# Shaping a nanobody against the phosphocarrier protein HPr

The target was HPr from Thermodesulfobacteriota, a small protein of a family that relays phosphoryl groups in bacteria.

Target sequence, possibly a single domain: MACNHALHLVLAVEEDIRSGYVCDAVVQEQIISVRNELGIHARPAAQIAQAAQKYAAAVKIALDDREIDAKSILDILSLAAPRGTDLCIKARGHDAREAVTHIVRLFEDRFGEDR

The binder was a 126-residue nanobody, numbered sequentially along its chain rather than by an antibody scheme.

Starting sequence: QVQLVESGGGLVQAGGSLRLSCAASGNLSNMLAAGWYRQTPGSQRELVATILYLRGRFAGNTNYVDSVKGRFTISGDNAKNTVYLQMSSLKPEDTAVYYCNLQLLDVRRNSLIDYWGQGTQVTVSS

Modelled complex:
Amino acid sequence: MACNHALHLVLAVEEDIRSGYVCDAVVQEQIISVRNELGIHARPAAQIAQAAQKYAAAVKIALDDREIDAKSILDILSLAAPRGTDLCIKARGHDAREAVTHIVRLFEDRFGEDR
Amino acid sequence: QVQLVESGGGLVQAGGSLRLSCAASGNLSNMLAAGWYRQTPGSQRELVATILYLRGRFAGNTNYVDSVKGRFTISGDNAKNTVYLQMSSLKPEDTAVYYCNLQLLDVRRNSLIDYWGQGTQVTVSS
Repeated sequence: MACNHALHLVLAVEEDIRSGYVCDAVVQEQIISVRNELGIHARPAAQIAQAAQKYAAAVKIALDDREIDAKSILDILSLAAPRGTDLCIKARGHDAREAVTHIVRLFEDRFGEDR
Repeated sequence: QVQLVESGGGLVQAGGSLRLSCAASGNLSNMLAAGWYRQTPGSQRELVATILYLRGRFAGNTNYVDSVKGRFTISGDNAKNTVYLQMSSLKPEDTAVYYCNLQLLDVRRNSLIDYWGQGTQVTVSS
């Protein structure tokens, strides 16, 4: 399930213009894989949510046709993502790049789990 | 606010089976997950198995570390607020202190509250 960067960017820009917002919105997307043996259980879900909450950007995680709020532990757990699952991390806002970078690093570090 | 009481550990020969139990009591509002960890001297505590608490019961996703898949099963008894680890085909490398963990959702902080048992020794002789 691949992110559609081009379509996502176009829709985000059109929404901002039509809503009348003066916005420095940045849109960032990145595909990452679940690498830890135990997958996304409660502790990784909490780490993701807490990291996402540090940013003003709206942060979403997409799997298949579902998109959930990355600031919600329960939403993240609903993905039921085992090791090997590819997820799309999406962020929109002035600090979207920083948000995606932070969350991607959590996945890359296997949430601090040895395996 | 929460107390966990573990039981079921002991000495067993390789190839044998044990069932660990973890009875939870206290204010169990917002239970989210339970798990079993294990630790050998000189090592960090390792998560072995976890189960989600969904819609008022231990019936959510289970996850296992690769070294125990097919041999260990985590489950729960909702009426007793008890979580089990059924261990089969035990190997000497499974020797460790096993700890029960219960994770509650702290809604206000959007975070987890961890509760731990005191640990129960499992020793697998060759």

The site on HPr comprised helical residues, including Ala42, Arg43, Ala46, Gln50, Gln53, Ile73, Leu74 and Leu77, and loop residues such as Glu37, Leu38 and His41. The nanobody's framework lay against these loop residues, CDR1 and CDR2 met at the target's Leu77, and CDR3 covered much of the helical surface.

All structures and binding effects here were computed, and only experiments could confirm them. Each design made replacements in the template, meaning the best nanobody so far, and was compared with it.

## CDR2 and CDR3 along the helical face

T50H/L112E was strongly disfavored by the calculation. In the template, Thr50 of CDR2 rested on the target's His41, and Leu112 of CDR3 covered the target's Ala42 and Ala46. The new design could not be placed reliably on HPr. A carboxylate over two alanines would plausibly be costly, but the bulkier His50 may also have mattered.

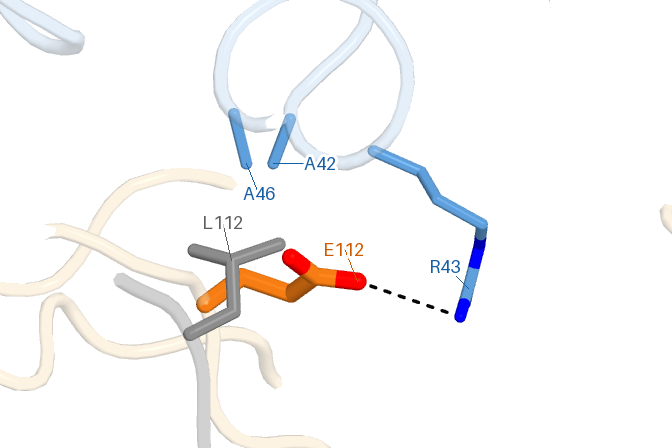
L112E near the target's Ala42, Arg43 and Ala46, with the old side chain gray, the new one orange and target residues blue. Only one of the repeated predictions is pictured each time, with dashes for its possible hydrogen bonds; the discussion ignores those that don't recur across predictions.

L105I was predicted to be tolerated, with no real change, and the template stayed. Leu105 of CDR3 had lain against the target's Ile73 and Leu74, whereas isoleucine reached only Ile73. Similar size and nonpolar character probably made the two interchangeable.

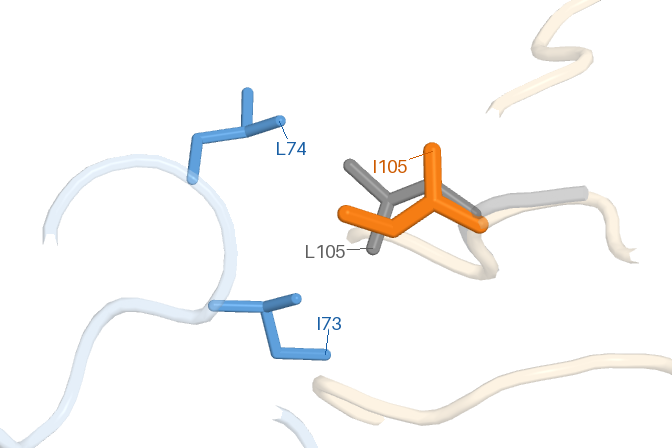
L105I beside the target's Ile73 and Leu74.

## CDR1, CDR2 and the surface around His41

A33S/V107E outperformed the template in silico and took its place. Residue 33 of CDR1 only grazed the target's Ala42 as either alanine or serine, and residue 107 of CDR3 made no lasting contact in either form. Elsewhere, the binder's Leu32 gained contact with Ala42, and its Leu52 with the target's His41 and Ala80. The benefit may have been indirect, and could not be assigned to either replacement.

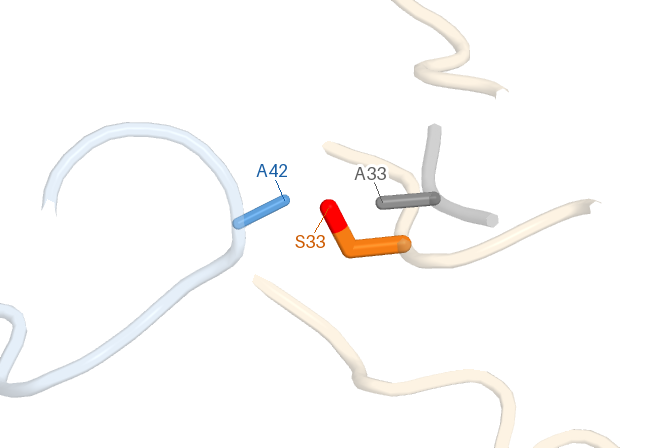
A33S next to the target's Ala42.

L52Y/L112I was predicted to bind far worse. The template's Leu52 had nestled against the target's His41, Leu77 and Ala80, and its Leu112 against Ala42, Arg43 and Ala46. No dependable binding geometry emerged for the new design. Either a large phenol ring or a side chain branched closer to the backbone could have spoiled the fit.

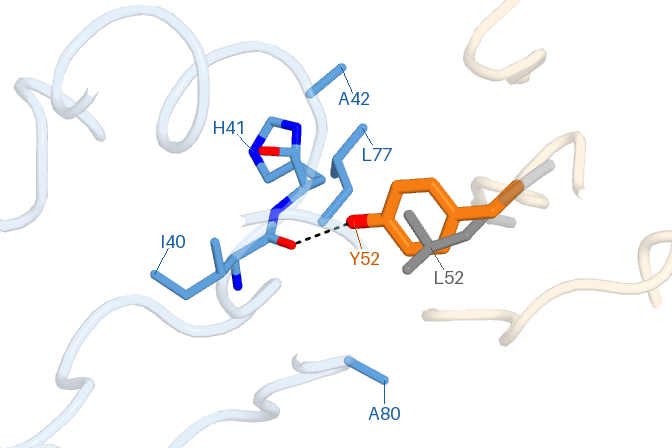
L52Y among the target's Ile40, His41, Ala42, Leu77 and Ala80.

L52F/N110R underperformed in silico. Phe52 kept the leucine's partners. Asn110 of CDR3, however, had hydrogen-bonded to the backbone of the target's Lys71 and, through its own backbone, to Gln50, while touching Ile73. Arg110 merely leaned on the target's Gln53. Losing those polar links was a likely cost, although the phenylalanine may have contributed.

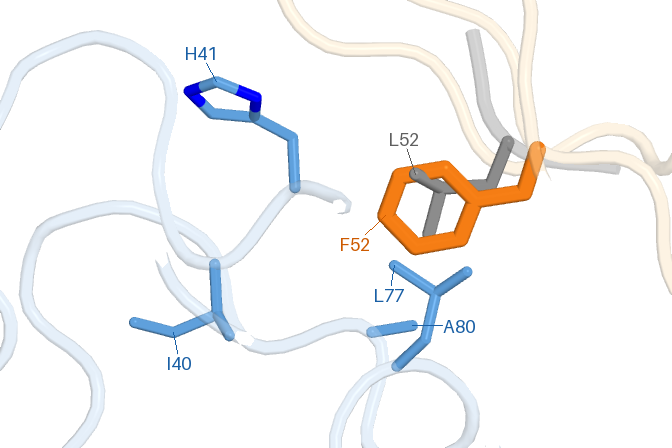
L52F with the target's Ile40, His41, Leu77 and Ala80.

A34V was predicted to be advantageous and was carried forward. Neither side chain at this CDR1 position held on to HPr. The binder's Leu52 even lost the target's His41 and Ala80, and its Leu54 lost Leu77, so the contacts did not explain the gain. Valine may have improved packing within the nanobody.

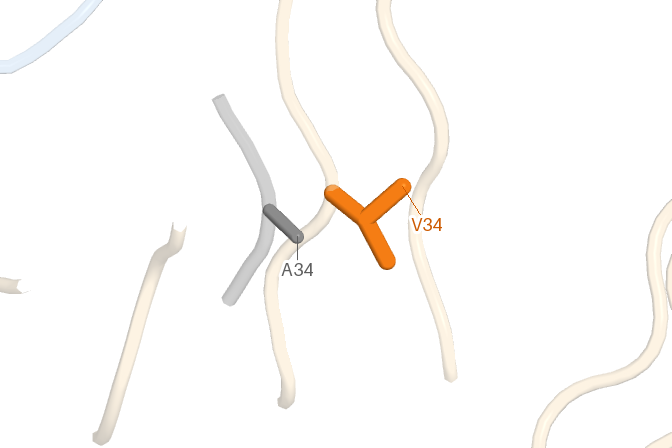
A34V, with no target residue near enough to be drawn.

## CDR3 and its neighbors around Arg43

L105I/D114E was predicted to bind worse. Ile105 preserved the contacts with the target's Ile73 and Leu74. The binder's Asp114 had no stable partner in this template, and the longer glutamate only brushed the target's Arg43. Because L105I alone had been neutral earlier, D114E was the likelier cause.

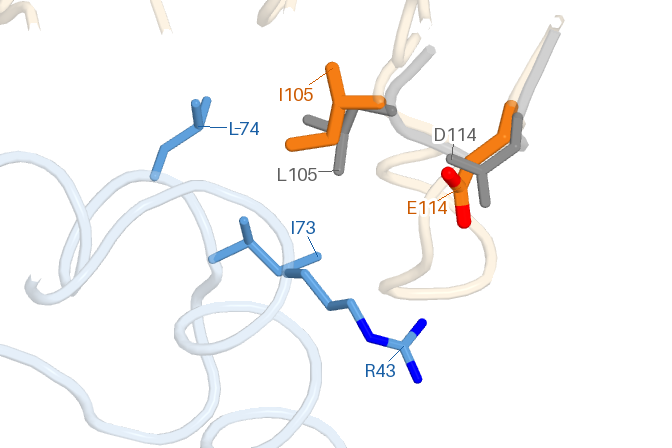
L105I and D114E with the target's Arg43, Ile73 and Leu74.

The calculation also disfavored S33A/D114E. The restored Ala33 skimmed the target's Ala42 just as serine had, while the binder's Glu114 formed a salt bridge with the target's Arg43. This second setback involving D114E cast further suspicion on it, though the reversion might have shared the blame. A new salt bridge did not guarantee a better design.

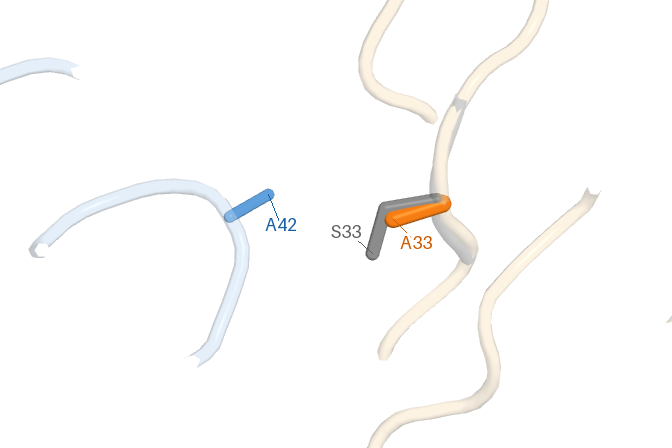
S33A beside the target's Ala42.

S29L/Q103L was favored by the calculation and became the template. Residue 29 of CDR1 had no persistent contact before or after. In CDR3, Gln103 had scarcely reached the target's Ala42 and Arg43, whereas Leu103 settled against Arg43. The binder's Asn101 gained a hydrogen bond to that arginine, and its Leu112 gained contact with it too. Arginine's hydrocarbon stem can suit a leucine while its charged tip takes polar partners, which may explain the gain, although S29L was not tested separately.

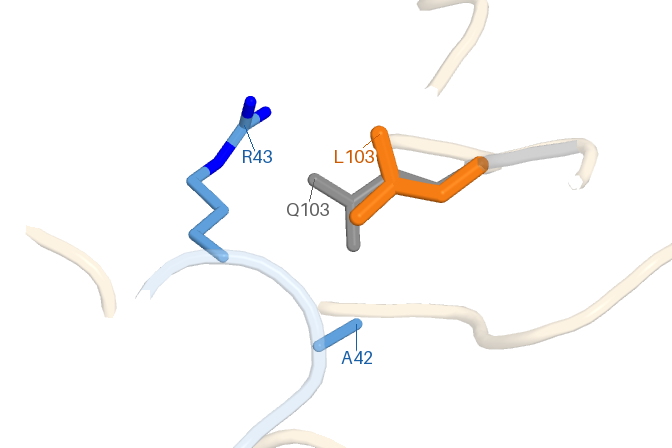
Q103L next to the target's Ala42 and Arg43.

L103T was predicted to be damaging. The shorter, more polar threonine touched the target's Ala42 instead of Arg43. This single replacement supported the inference that leucine's nonpolar reach toward the arginine was useful.

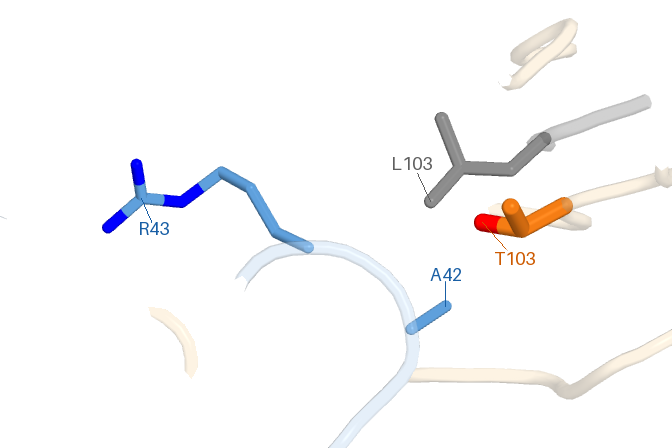
L103T with the target's Ala42 and Arg43.

## The Ile73–Leu77 patch and its polar rim

L105I, applied to the updated template, again made no appreciable difference in silico and was not kept. Both side chains covered the target's Ile73 and Leu74, consistent with this patch accepting either aliphatic shape.

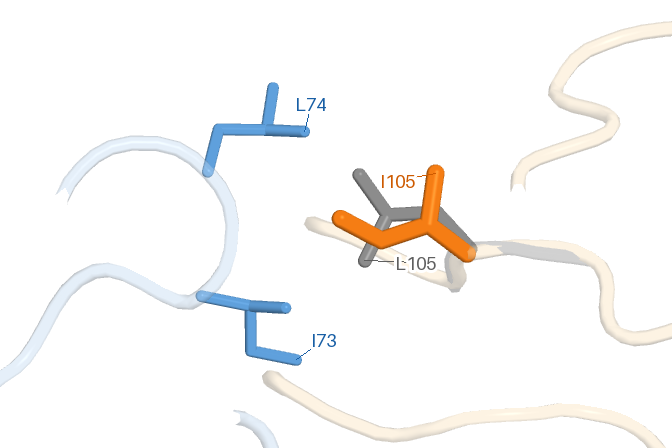
L105I against the target's Ile73 and Leu74.

L52F/S111D underperformed by a wide margin in silico. Leu52 now touched only the target's Leu77, and phenylalanine added His41 and Ala80, but the binder's Thr50 lost His41. Ser111 of CDR3 had just grazed the target's Gln50 and Ile73, while aspartate hydrogen-bonded to Gln50. Crowding by the ring or the cost of shedding water from the carboxylate may have outweighed the new contacts.

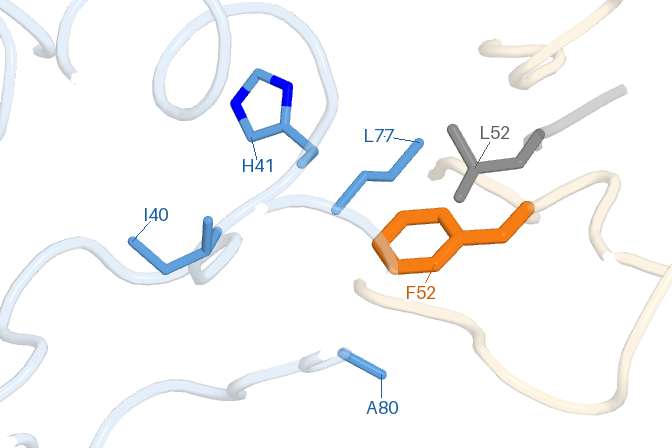
L52F near the target's Ile40, His41, Leu77 and Ala80.

S111Y was predicted to bind worse. Tyrosine lay against the target's Gln50, where serine had made only glancing contact. The contacts offered no clear reason for the decline, though a small neutral residue may simply fit this part of the loop better.

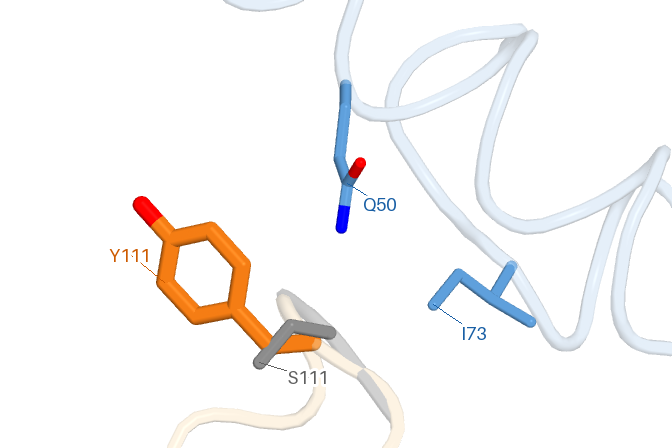
S111Y alongside the target's Gln50 and Ile73.

L105Y was predicted to be severely damaging. Like leucine, tyrosine met the target's Ile73 and Leu74, but the binder's Asn110 lost its hydrogen bond to Gln53 and its Leu112 lost Arg43. Since isoleucine had been tolerated, the ring's bulk or hydroxyl group probably disturbed the seating of CDR3.

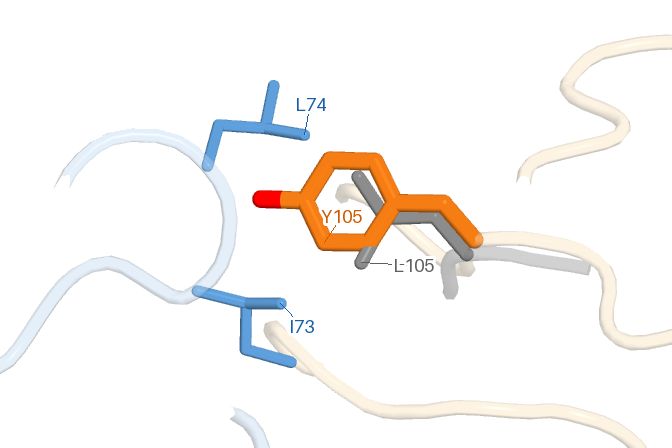
L105Y at the target's Ile73 and Leu74.

The calculation strongly disfavored L32R/S111D. The binder's Leu32 had rested on the target's Leu77, and arginine touched both Leu74 and Leu77, bringing charge to a nonpolar patch. Asp111 again hydrogen-bonded to the target's Gln50, while the binder's Leu105 lost Leu74 and its Asn110 lost the bond to Gln53. Both designs containing S111D fared very poorly, but neither isolated it.

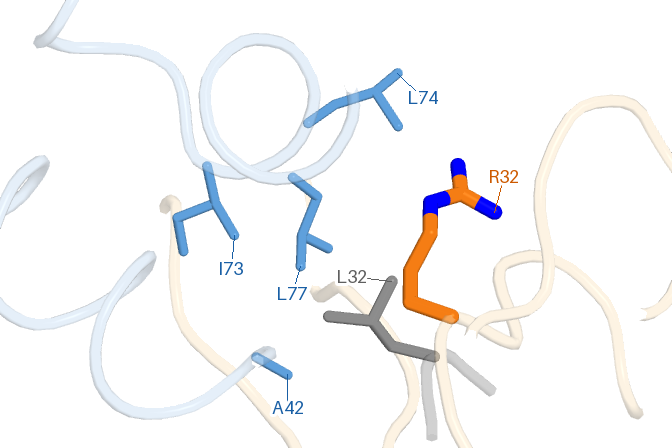
L32R near the target's Ala42, Ile73, Leu74 and Leu77.

L105W/N110W underperformed in silico. Trp105 kept the target's Ile73 but exchanged Leu74 for Ala46. Trp110 hydrogen-bonded to the backbone of the target's Ala49 and lay against Gln50 and Gln53, giving up the asparagine's bonds to Gln53 and the Lys71 backbone. The binder's Leu32 also moved from Leu77 to Ile73, suggesting that the large rings together rearranged the interface.

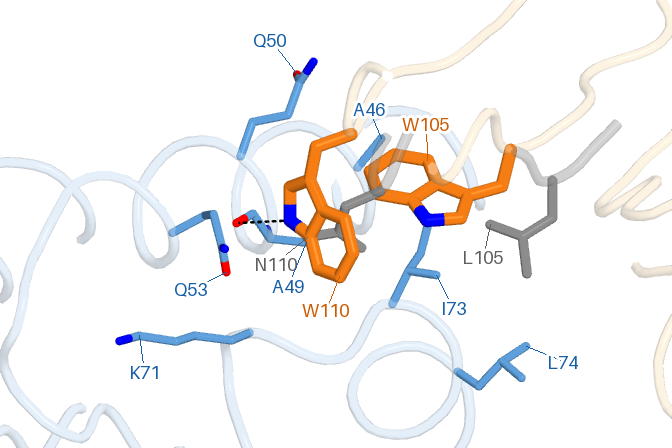
N110W and L105W among the target's Ala46, Ala49, Gln50, Gln53, Lys71, Ile73 and Leu74.

## The interface as a whole

The best design carried S29L/A33S/A34V/Q103L/V107E. It was predicted to bind far better than the starting nanobody, with a confidently modelled interface.

Final sequence: QVQLVESGGGLVQAGGSLRLSCAASGNLLNMLSVGWYRQTPGSQRELVATILYLRGRFAGNTNYVDSVKGRFTISGDNAKNTVYLQMSSLKPEDTAVYYCNLLLLDERRNSLIDYWGQGTQVTVSS

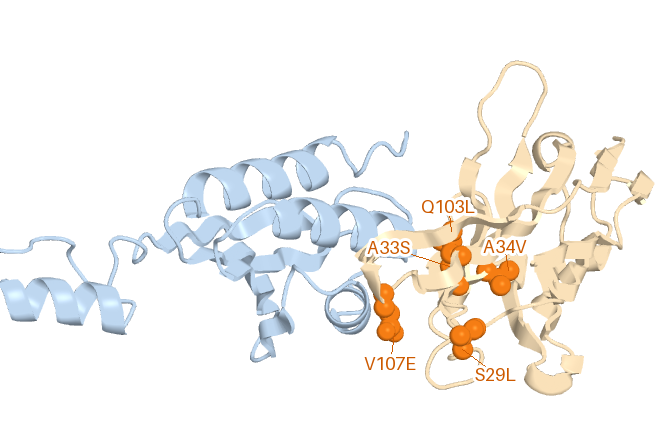
The whole final complex, with HPr pale blue, the nanobody pale orange and side chains that differ from the start as orange spheres.

The predictions favored moderately sized aliphatic side chains over HPr's nonpolar surface: the binder's Leu32 and Leu52 on Leu77, leucine or isoleucine at 105 on Ile73 and Leu74, and Leu112 on Ala42 and Ala46. The target's Arg43 was best served by mixed chemistry, with the binder's Leu103 and Leu112 against it, Tyr37 and Asn101 hydrogen-bonding to it, and Asp114 pairing with its charge. At the rim, the favored design kept Asn110 for bonds to the target's Gln50, Gln53 and Lys71, with a small Ser111 beside it.

Framework contacts were present but untested, including the binder's Leu47 on the target's Leu38 and His41, and salt bridges from its Glu46 and Asp66 to the target's Arg115 and Arg83. Away from direct contact, valine was preferred to alanine at binder position 34.

The calculations argued against tyrosine at binder position 105 or 111 and threonine at 103. Less directly, from paired replacements, they discouraged aromatic rings at 52, large residues at 110, glutamate at 114, and new charges at 32, 111 or 112. Overall, they favored compact nonpolar packing with the polar rim preserved over added bulk or charge.